Q: What surface does this nanobody cover on its target, a TonB-dependent outer membrane receptor from Alphaproteobacteria?

The target sequence, possibly a single domain, is: MVSAALPAVAGGQSTVPSQTQQIVYDIPAESLAAALKAYAEASGVQVLYETALTDGQRSAAVKGKLAPDIALQMLLAGSGLISRHTDVDAVAILPAPRAETAAAMPQVPPDARFLGALQAGLLDTLCRSDETRPGAYHVGVQFWIAPDGVVQRSALLGSTGEPRRDAALAGALGTIAIRALPPPGMGQPVTLIITPRSPAEGDECGGR

The starting nanobody is: EVQLVESGGGLVQAGGSLRLSCVASGIFDDDTRLAWYRQPPGNERDWVATIFDDQTRSADSVKGRFTVSRDNAKNTLYLQMNSLEPEDTATYYCWDGDRRIWGQGTLVTVSS

The predicted pose of the binder on its target:
Amino acid sequence: MVSAALPAVAGGQSTVPSQTQQIVYDIPAESLAAALKAYAEASGVQVLYETALTDGQRSAAVKGKLAPDIALQMLLAGSGLISRHTDVDAVAILPAPRAETAAAMPQVPPDARFLGALQAGLLDTLCRSDETRPGAYHVGVQFWIAPDGVVQRSALLGSTGEPRRDAALAGALGTIAIRALPPPGMGQPVTLIITPRSPAEGDECGGR
Amino acid sequence: EVQLVESGGGLVQAGGSLRLSCVASGIFDDDTRLAWYRQPPGNERDWVATIFDDQTRSADSVKGRFTVSRDNAKNTLYLQMNSLEPEDTATYYCWDGDRRIWGQGTLVTVSS
Repeated sequence: MVSAALPAVAGGQSTVPSQTQQIVYDIPAESLAAALKAYAEASGVQVLYETALTDGQRSAAVKGKLAPDIALQMLLAGSGLISRHTDVDAVAILPAPRAETAAAMPQVPPDARFLGALQAGLLDTLCRSDETRPGAYHVGVQFWIAPDGVVQRSALLGSTGEPRRDAALAGALGTIAIRALPPPGMGQPVTLIITPRSPAEGDECGGR
Repeated sequence: EVQLVESGGGLVQAGGSLRLSCVASGIFDDDTRLAWYRQPPGNERDWVATIFDDQTRSADSVKGRFTVSRDNAKNTLYLQMNSLEPEDTATYYCWDGDRRIWGQGTLVTVSS
């Protein structure tokens, strides 16, 4: 009898990034905003972007068993937009860099840094209450953010399916503290799609 | 309960300079989001400038003329205003964005 104990390959990173695991997608060609919402719901990846970037944009259909990063690249094809991770389960959608500046692009573009700070502030706020805690609902939200980084207005794009949670979210979203200043010229509003994290990535709140 | 007290306002001729101060009764640190707003007579408050961590932002109307800074050891926020124009006439308010509190304001009048 030979012990077939798995090698200690899990000694480093025991969680495989969700972006390498294939998921079945069936997203029709539609408005890019709707396609991004469908992508977030299917993949468990939160998506953040200046809302105007999707104005007048349509996605190609994405159907098949694909890694989440590949599926997103296919959704964005032809749009002039790219994606950049802000967390293991979160991506910012940004304009593609111009060819002349692509090599000089900062390791973390200012827009992605700000959107990541917004996402982190959102989690800090929503994790404080059982009613708003992420992990059981999908919803789009929009933020109007003053140049000083303070949230001036927020809106839910639809419902989480629970009116009490919707009301609690509406109250909480206006209290988010963003630990960065928006880049000059960033458009308003900003859309963020809240979706439950893949179980492989652990609890969204992480002991918050 | 933190209070914010502005000072340094007054009457100045166009082209002149003023330095506003805002002293807090509580502690500022680099994580405190601090801003200046102004309210021209008969109008709503407009954002002027913000400092947070090592970053500053200014409204286009004052960019290059106004500079926001702070001294955390003195719990003081500053606004250096240069090349003042009559359109800069307003009551200037200090804002702590984390505590969401306003100061009482200091009046700046710029004469032509």

A: The surface in question is mostly loop, spanning target Pro147 to Val150 and Ala177 to Pro184, with Arg113 and Gly174 in helices. Numbering is sequential along each chain, not by an antibody scheme. Nothing here has been assayed, so every structure and every effect on binding is a model's prediction.

Q: What is your best estimate of whether Arg57Phe/Gly97Ala strengthens, weakens or preserves binding?

A: It weakens it, by this estimate. CDR2 trades a positive charge for an aromatic ring, and CDR3 gains a methyl group. Neither design can be placed reliably on the target, so contacts offer no explanation. The starting nanobody remains the incumbent, the best design so far.

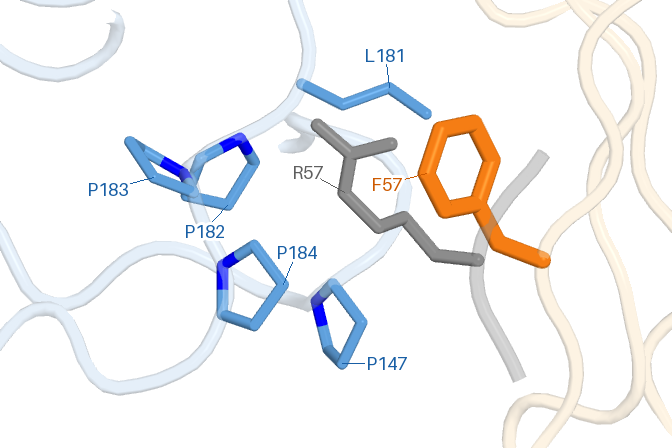
Arg57Phe near target Pro147 and Leu181 to Pro184, with the old side chain gray, the new one orange and target residues blue. In every panel, a dashed line is a polar contact in that particular model; the text counts only contacts that most of the models share.

Q: Does Arg33Ile/Thr56Ile improve affinity?

A: No, predicted affinity drops. Polar side chains in CDR1 and CDR2 both become hydrophobic, but the binding geometry is still uncertain, and neither mutation can be singled out.

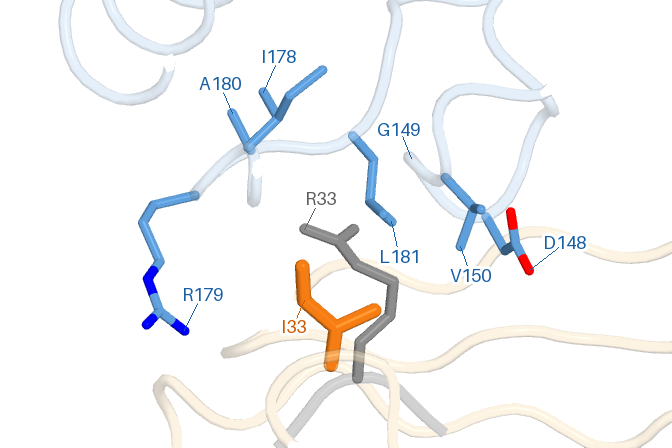
Arg33Ile near target Asp148 to Val150 and Ile178 to Leu181.

Q: How does Phe28Ile/Gly97Ala stack up against the incumbent?

A: Ahead of it in predicted binding, so both mutations carry forward. The nanobody now takes a definite position, with Ala97 in CDR3 against target Asp148, while Ile28 in CDR1 makes no lasting contact. The added methyl may supply packing or stiffen its loop, and Ile28 may act indirectly, but the credit belongs to the pair.

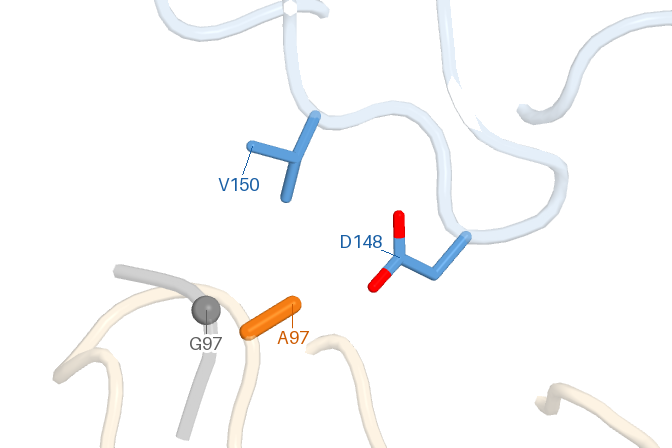
Gly97Ala beside target Asp148 and Val150.

Q: Would Phe52Ser/Arg100Asn help or hurt the interaction?

A: Hurt, and badly, the model says. In the incumbent, Phe52 in CDR2 lies against target Arg179, Ala180 and Leu181, and Arg100 in CDR3 hydrogen-bonds to the backbone of target Gly174. The mutant has no reliable placement. Both replacements are shorter, so lost packing, lost reach or both could be responsible.

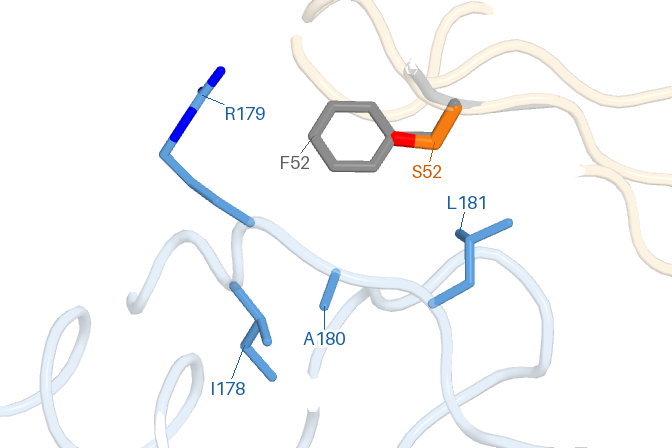
Phe52Ser, overlaid on the incumbent's pose, beside target Ile178 to Leu181.

Q: Explain what Arg57Lys does to binding.

A: It severely impairs predicted binding. Binder Arg57 hydrogen-bonds to the backbone of target Leu181 and Pro182 and rests against Leu181 and Pro184. With lysine, the model finds no convincing arrangement. Charge alone is evidently insufficient: arginine's flat guanidinium group can bridge backbone carbonyls in a way that lysine probably cannot match.

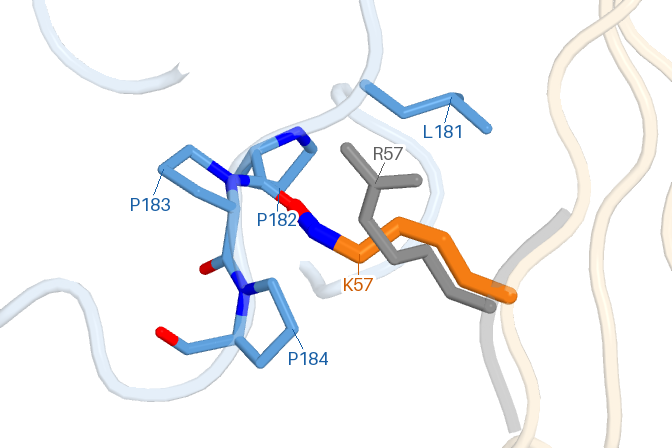
Arg57Lys beside target Leu181 to Pro184.

Q: Does Phe52His/Arg100Ser damage the interface?

A: Yes, binding is expected to suffer greatly, and the placement becomes uncertain. Histidine keeps a ring at binder position 52, but a smaller, more polar one that may fit target Arg179 to Leu181 poorly. Serine is probably too short to reach target Gly174 as Arg100 does. The two effects cannot be separated.

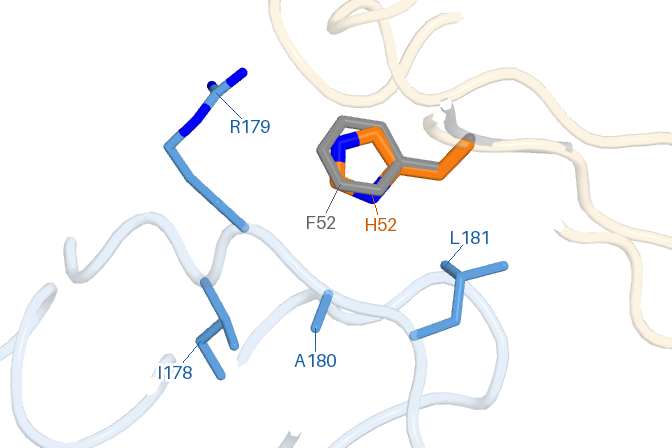
Phe52His, overlaid on the incumbent's pose, beside target Ile178 to Leu181.

Q: By your estimate, does Phe52Leu/Asp54Asn strengthen, weaken or preserve binding?

A: It preserves it, by this estimate, and the incumbent stays. Leu52 covers the same target residues as phenylalanine, suggesting that hydrophobic bulk matters more than aromaticity. Also in CDR2, Asn54 gives up the salt bridge from Asp54 to target Arg113. Elsewhere, binder Arg33 gains contact with target Gly149, while Ala97 leaves target Asp148. The salt bridge may be dispensable, or its loss may be offset.

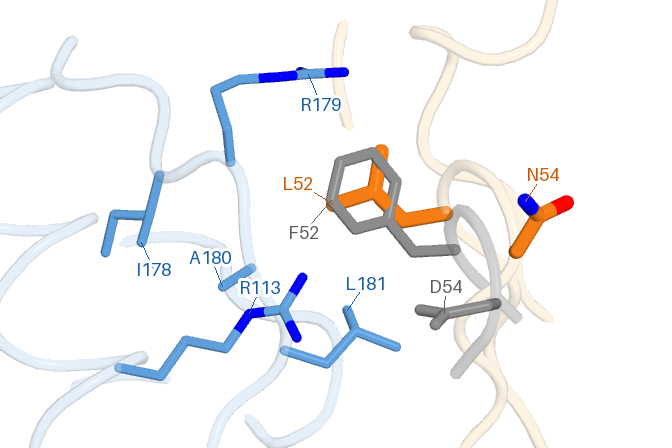
Phe52Leu/Asp54Asn with target Arg113 and Ile178 to Leu181.

Q: Can you tell me whether Ser58Tyr improves affinity?

A: Yes, computed affinity improves, and Tyr58 joins the incumbent. Neither serine nor tyrosine at this CDR2 position touches the target consistently, so contacts do not explain the gain. The larger side chain might support the neighboring binding residues, but that is conjecture.

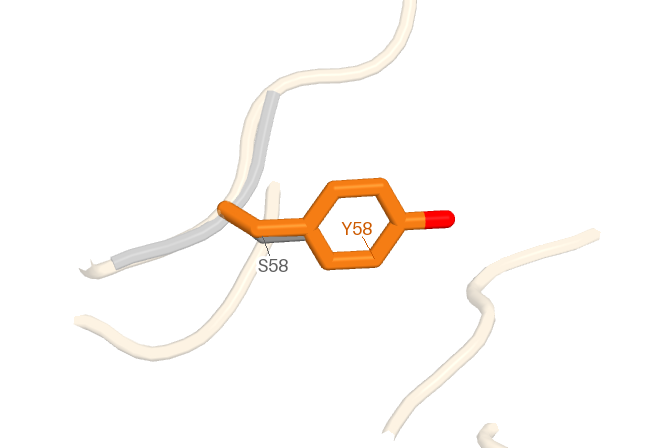
Ser58Tyr, with no target residue close enough to draw.

Q: How does Arg57Phe on its own compare with this incumbent?

A: Far behind it in modelled binding. Phenylalanine cannot donate arginine's hydrogen bonds to the backbone of target Leu181 and Pro182, and the mutant has no dependable pose. In this sequence, a ring apparently fails to make up for them.

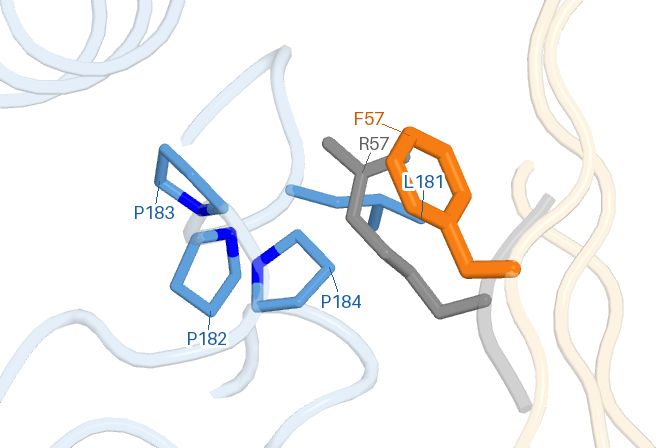
Arg57Phe beside target Leu181 to Pro184.

Q: Would Arg33Ile alone help or hurt?

A: Hurt, according to the prediction. Arg33 in CDR1 hydrogen-bonds to the backbone of target Gly149, though it sits near the like charge of target Arg179. Isoleucine removes that repulsion and leans against Arg179, but forfeits the hydrogen bond. The polar contact seems worth its electrostatic cost.

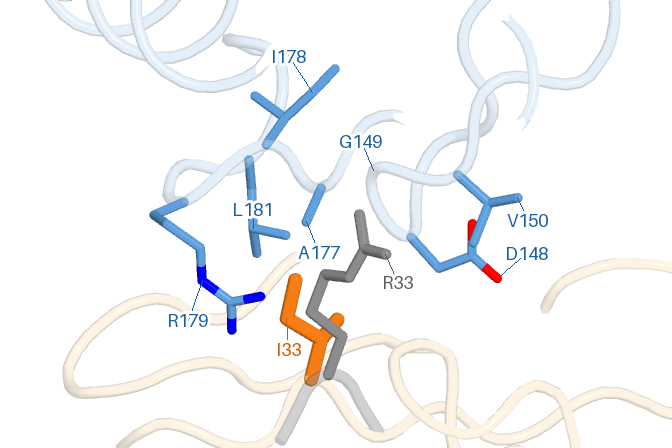
Arg33Ile among target Asp148 to Val150, Ala177 to Arg179 and Leu181.

Q: What does Arg57Ala do to binding?

A: It impairs binding in the model. Alanine only grazes target Leu181, losing arginine's backbone hydrogen bonds and its contact with Pro184. Binder Arg33 also shifts its hydrogen bond from the backbone of target Gly149 to that of Asp148. The setback is milder than with lysine or phenylalanine alone, perhaps because a small side chain is easier to accommodate than an ill-fitting large one.

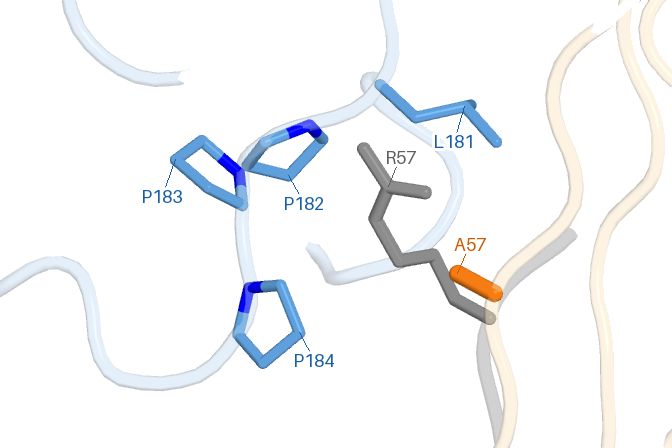
Arg57Ala beside target Leu181 to Pro184.

Q: Would Asp31Gln damage the interface?

A: No, predicted binding holds, though the mutation is not adopted. This CDR1 residue hydrogen-bonds to target Arg179 through its own backbone, and glutamine does the same, which probably explains why the side chain matters little.

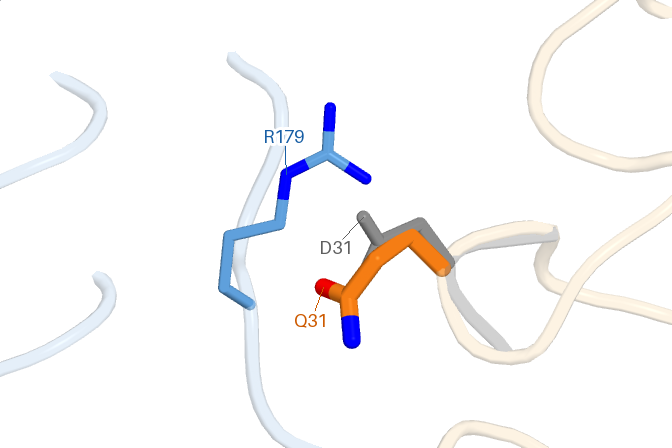
Asp31Gln beside target Arg179.

Q: Do you estimate that Thr50Ser strengthens, weakens or preserves binding?

A: It strengthens it, by this estimate, and the mutant becomes the incumbent. Thr50 in CDR2 sits against target Asp148 and Leu181. Serine keeps the Leu181 contact and exchanges the other for a hydrogen bond to the backbone of target Pro147. Dropping the methyl may let the hydroxyl find a better angle. Binder Arg100 loses its bond to target Gly174, so that bond appears inessential.

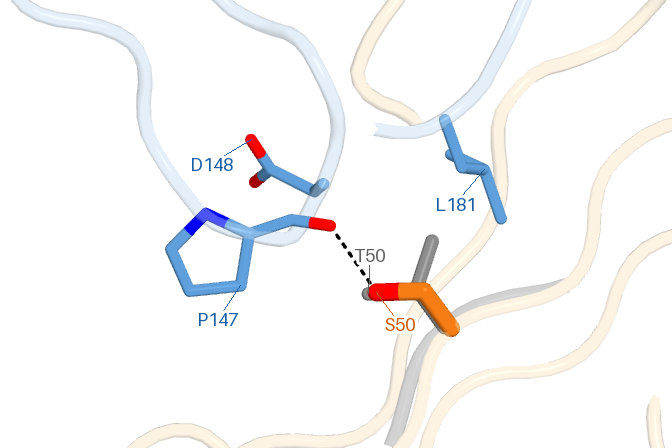
Thr50Ser with target Pro147, Asp148 and Leu181.

Q: Does Asp53Gly/Arg57Phe improve affinity?

A: No, predicted affinity is steady, and the incumbent is retained. Asp53 in CDR2 only brushes target Arg113, and glycine has no persistent contact. Phe57 lacks arginine's hydrogen bonds but now lies along target Leu181, Pro182, Pro183 and Pro184, and aromatic rings often pair well with prolines. Flexibility from Gly53 may permit this fit, though Ser50 is also new since Arg57Phe alone, so the cause is unresolved.

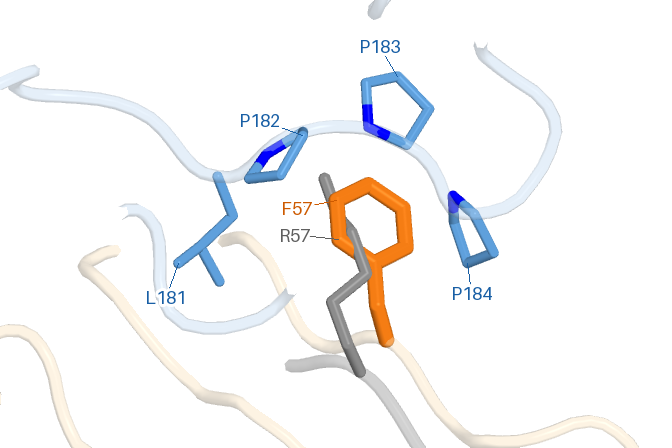
Arg57Phe beside target Leu181, Pro182, Pro183 and Pro184.

Q: How does Thr56Ile stack up against the incumbent?

A: Roughly level in computed binding, so it is not carried forward. Neither side chain at this CDR2 position stays in touch with the target. Neighboring binder Gln55 picks up a contact with target Ala180, without evident benefit.

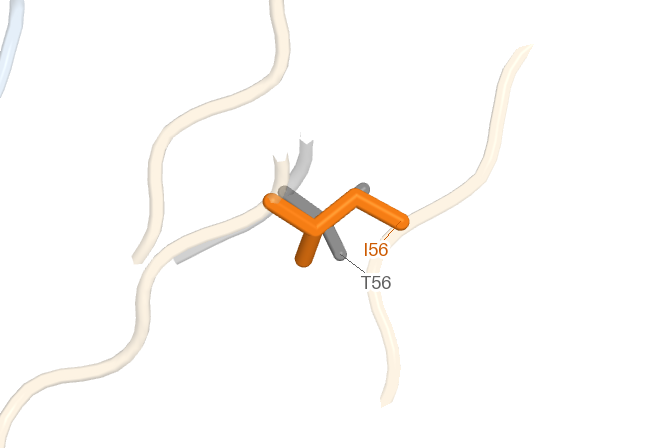
Thr56Ile, with no target residue near enough to show.

Q: Which design comes out best overall?

A: The one carrying Phe28Ile/Thr50Ser/Ser58Tyr/Gly97Ala. It is predicted to bind far better than the starting nanobody, and its interface is modelled with confidence.

Its sequence is: EVQLVESGGGLVQAGGSLRLSCVASGIIDDDTRLAWYRQPPGNERDWVASIFDDQTRYADSVKGRFTVSRDNAKNTLYLQMNSLEPEDTATYYCWDADRRIWGQGTLVTVSS

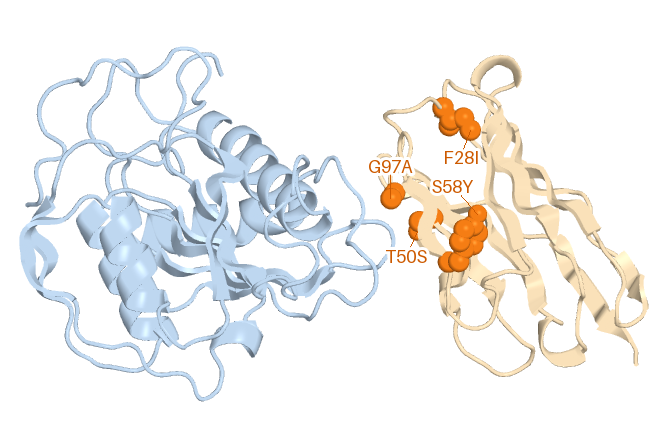
The final complex, with the target pale blue, the binder pale orange and side chains that differ from the start as orange spheres.

Q: What does this target want from a binder?

A: The predictions favor hydrogen bonds to its exposed loop backbone: binder Arg33 to target Gly149, Ser50 to Pro147, Gln55 to Leu181, and Arg57 to Leu181 and Pro182. They also favor a hydrophobic side chain at binder position 52, phenylalanine or perhaps leucine, over target Arg179 to Leu181.

Around these, binder Tyr37 and Trp95 hydrogen-bond to target Asp148, Trp47 rests on target Pro147, and Asp98 forms a salt bridge with target Arg179, although no mutant tests those residues or Gln55. The salt bridge from binder Asp54 to target Arg113 looks less necessary. Tyr58 and the Ile28/Ala97 pair are worth keeping in the binder, even though their benefit may be indirect, while positions 31 and 56 tolerate the replacements tried.

The predictions argue against isoleucine at binder position 33, and against making position 52 smaller and more polar while shortening Arg100. They also disfavor replacing Arg57, even with lysine. Phenylalanine there draws level only in a design that also has Gly53 and Ser50.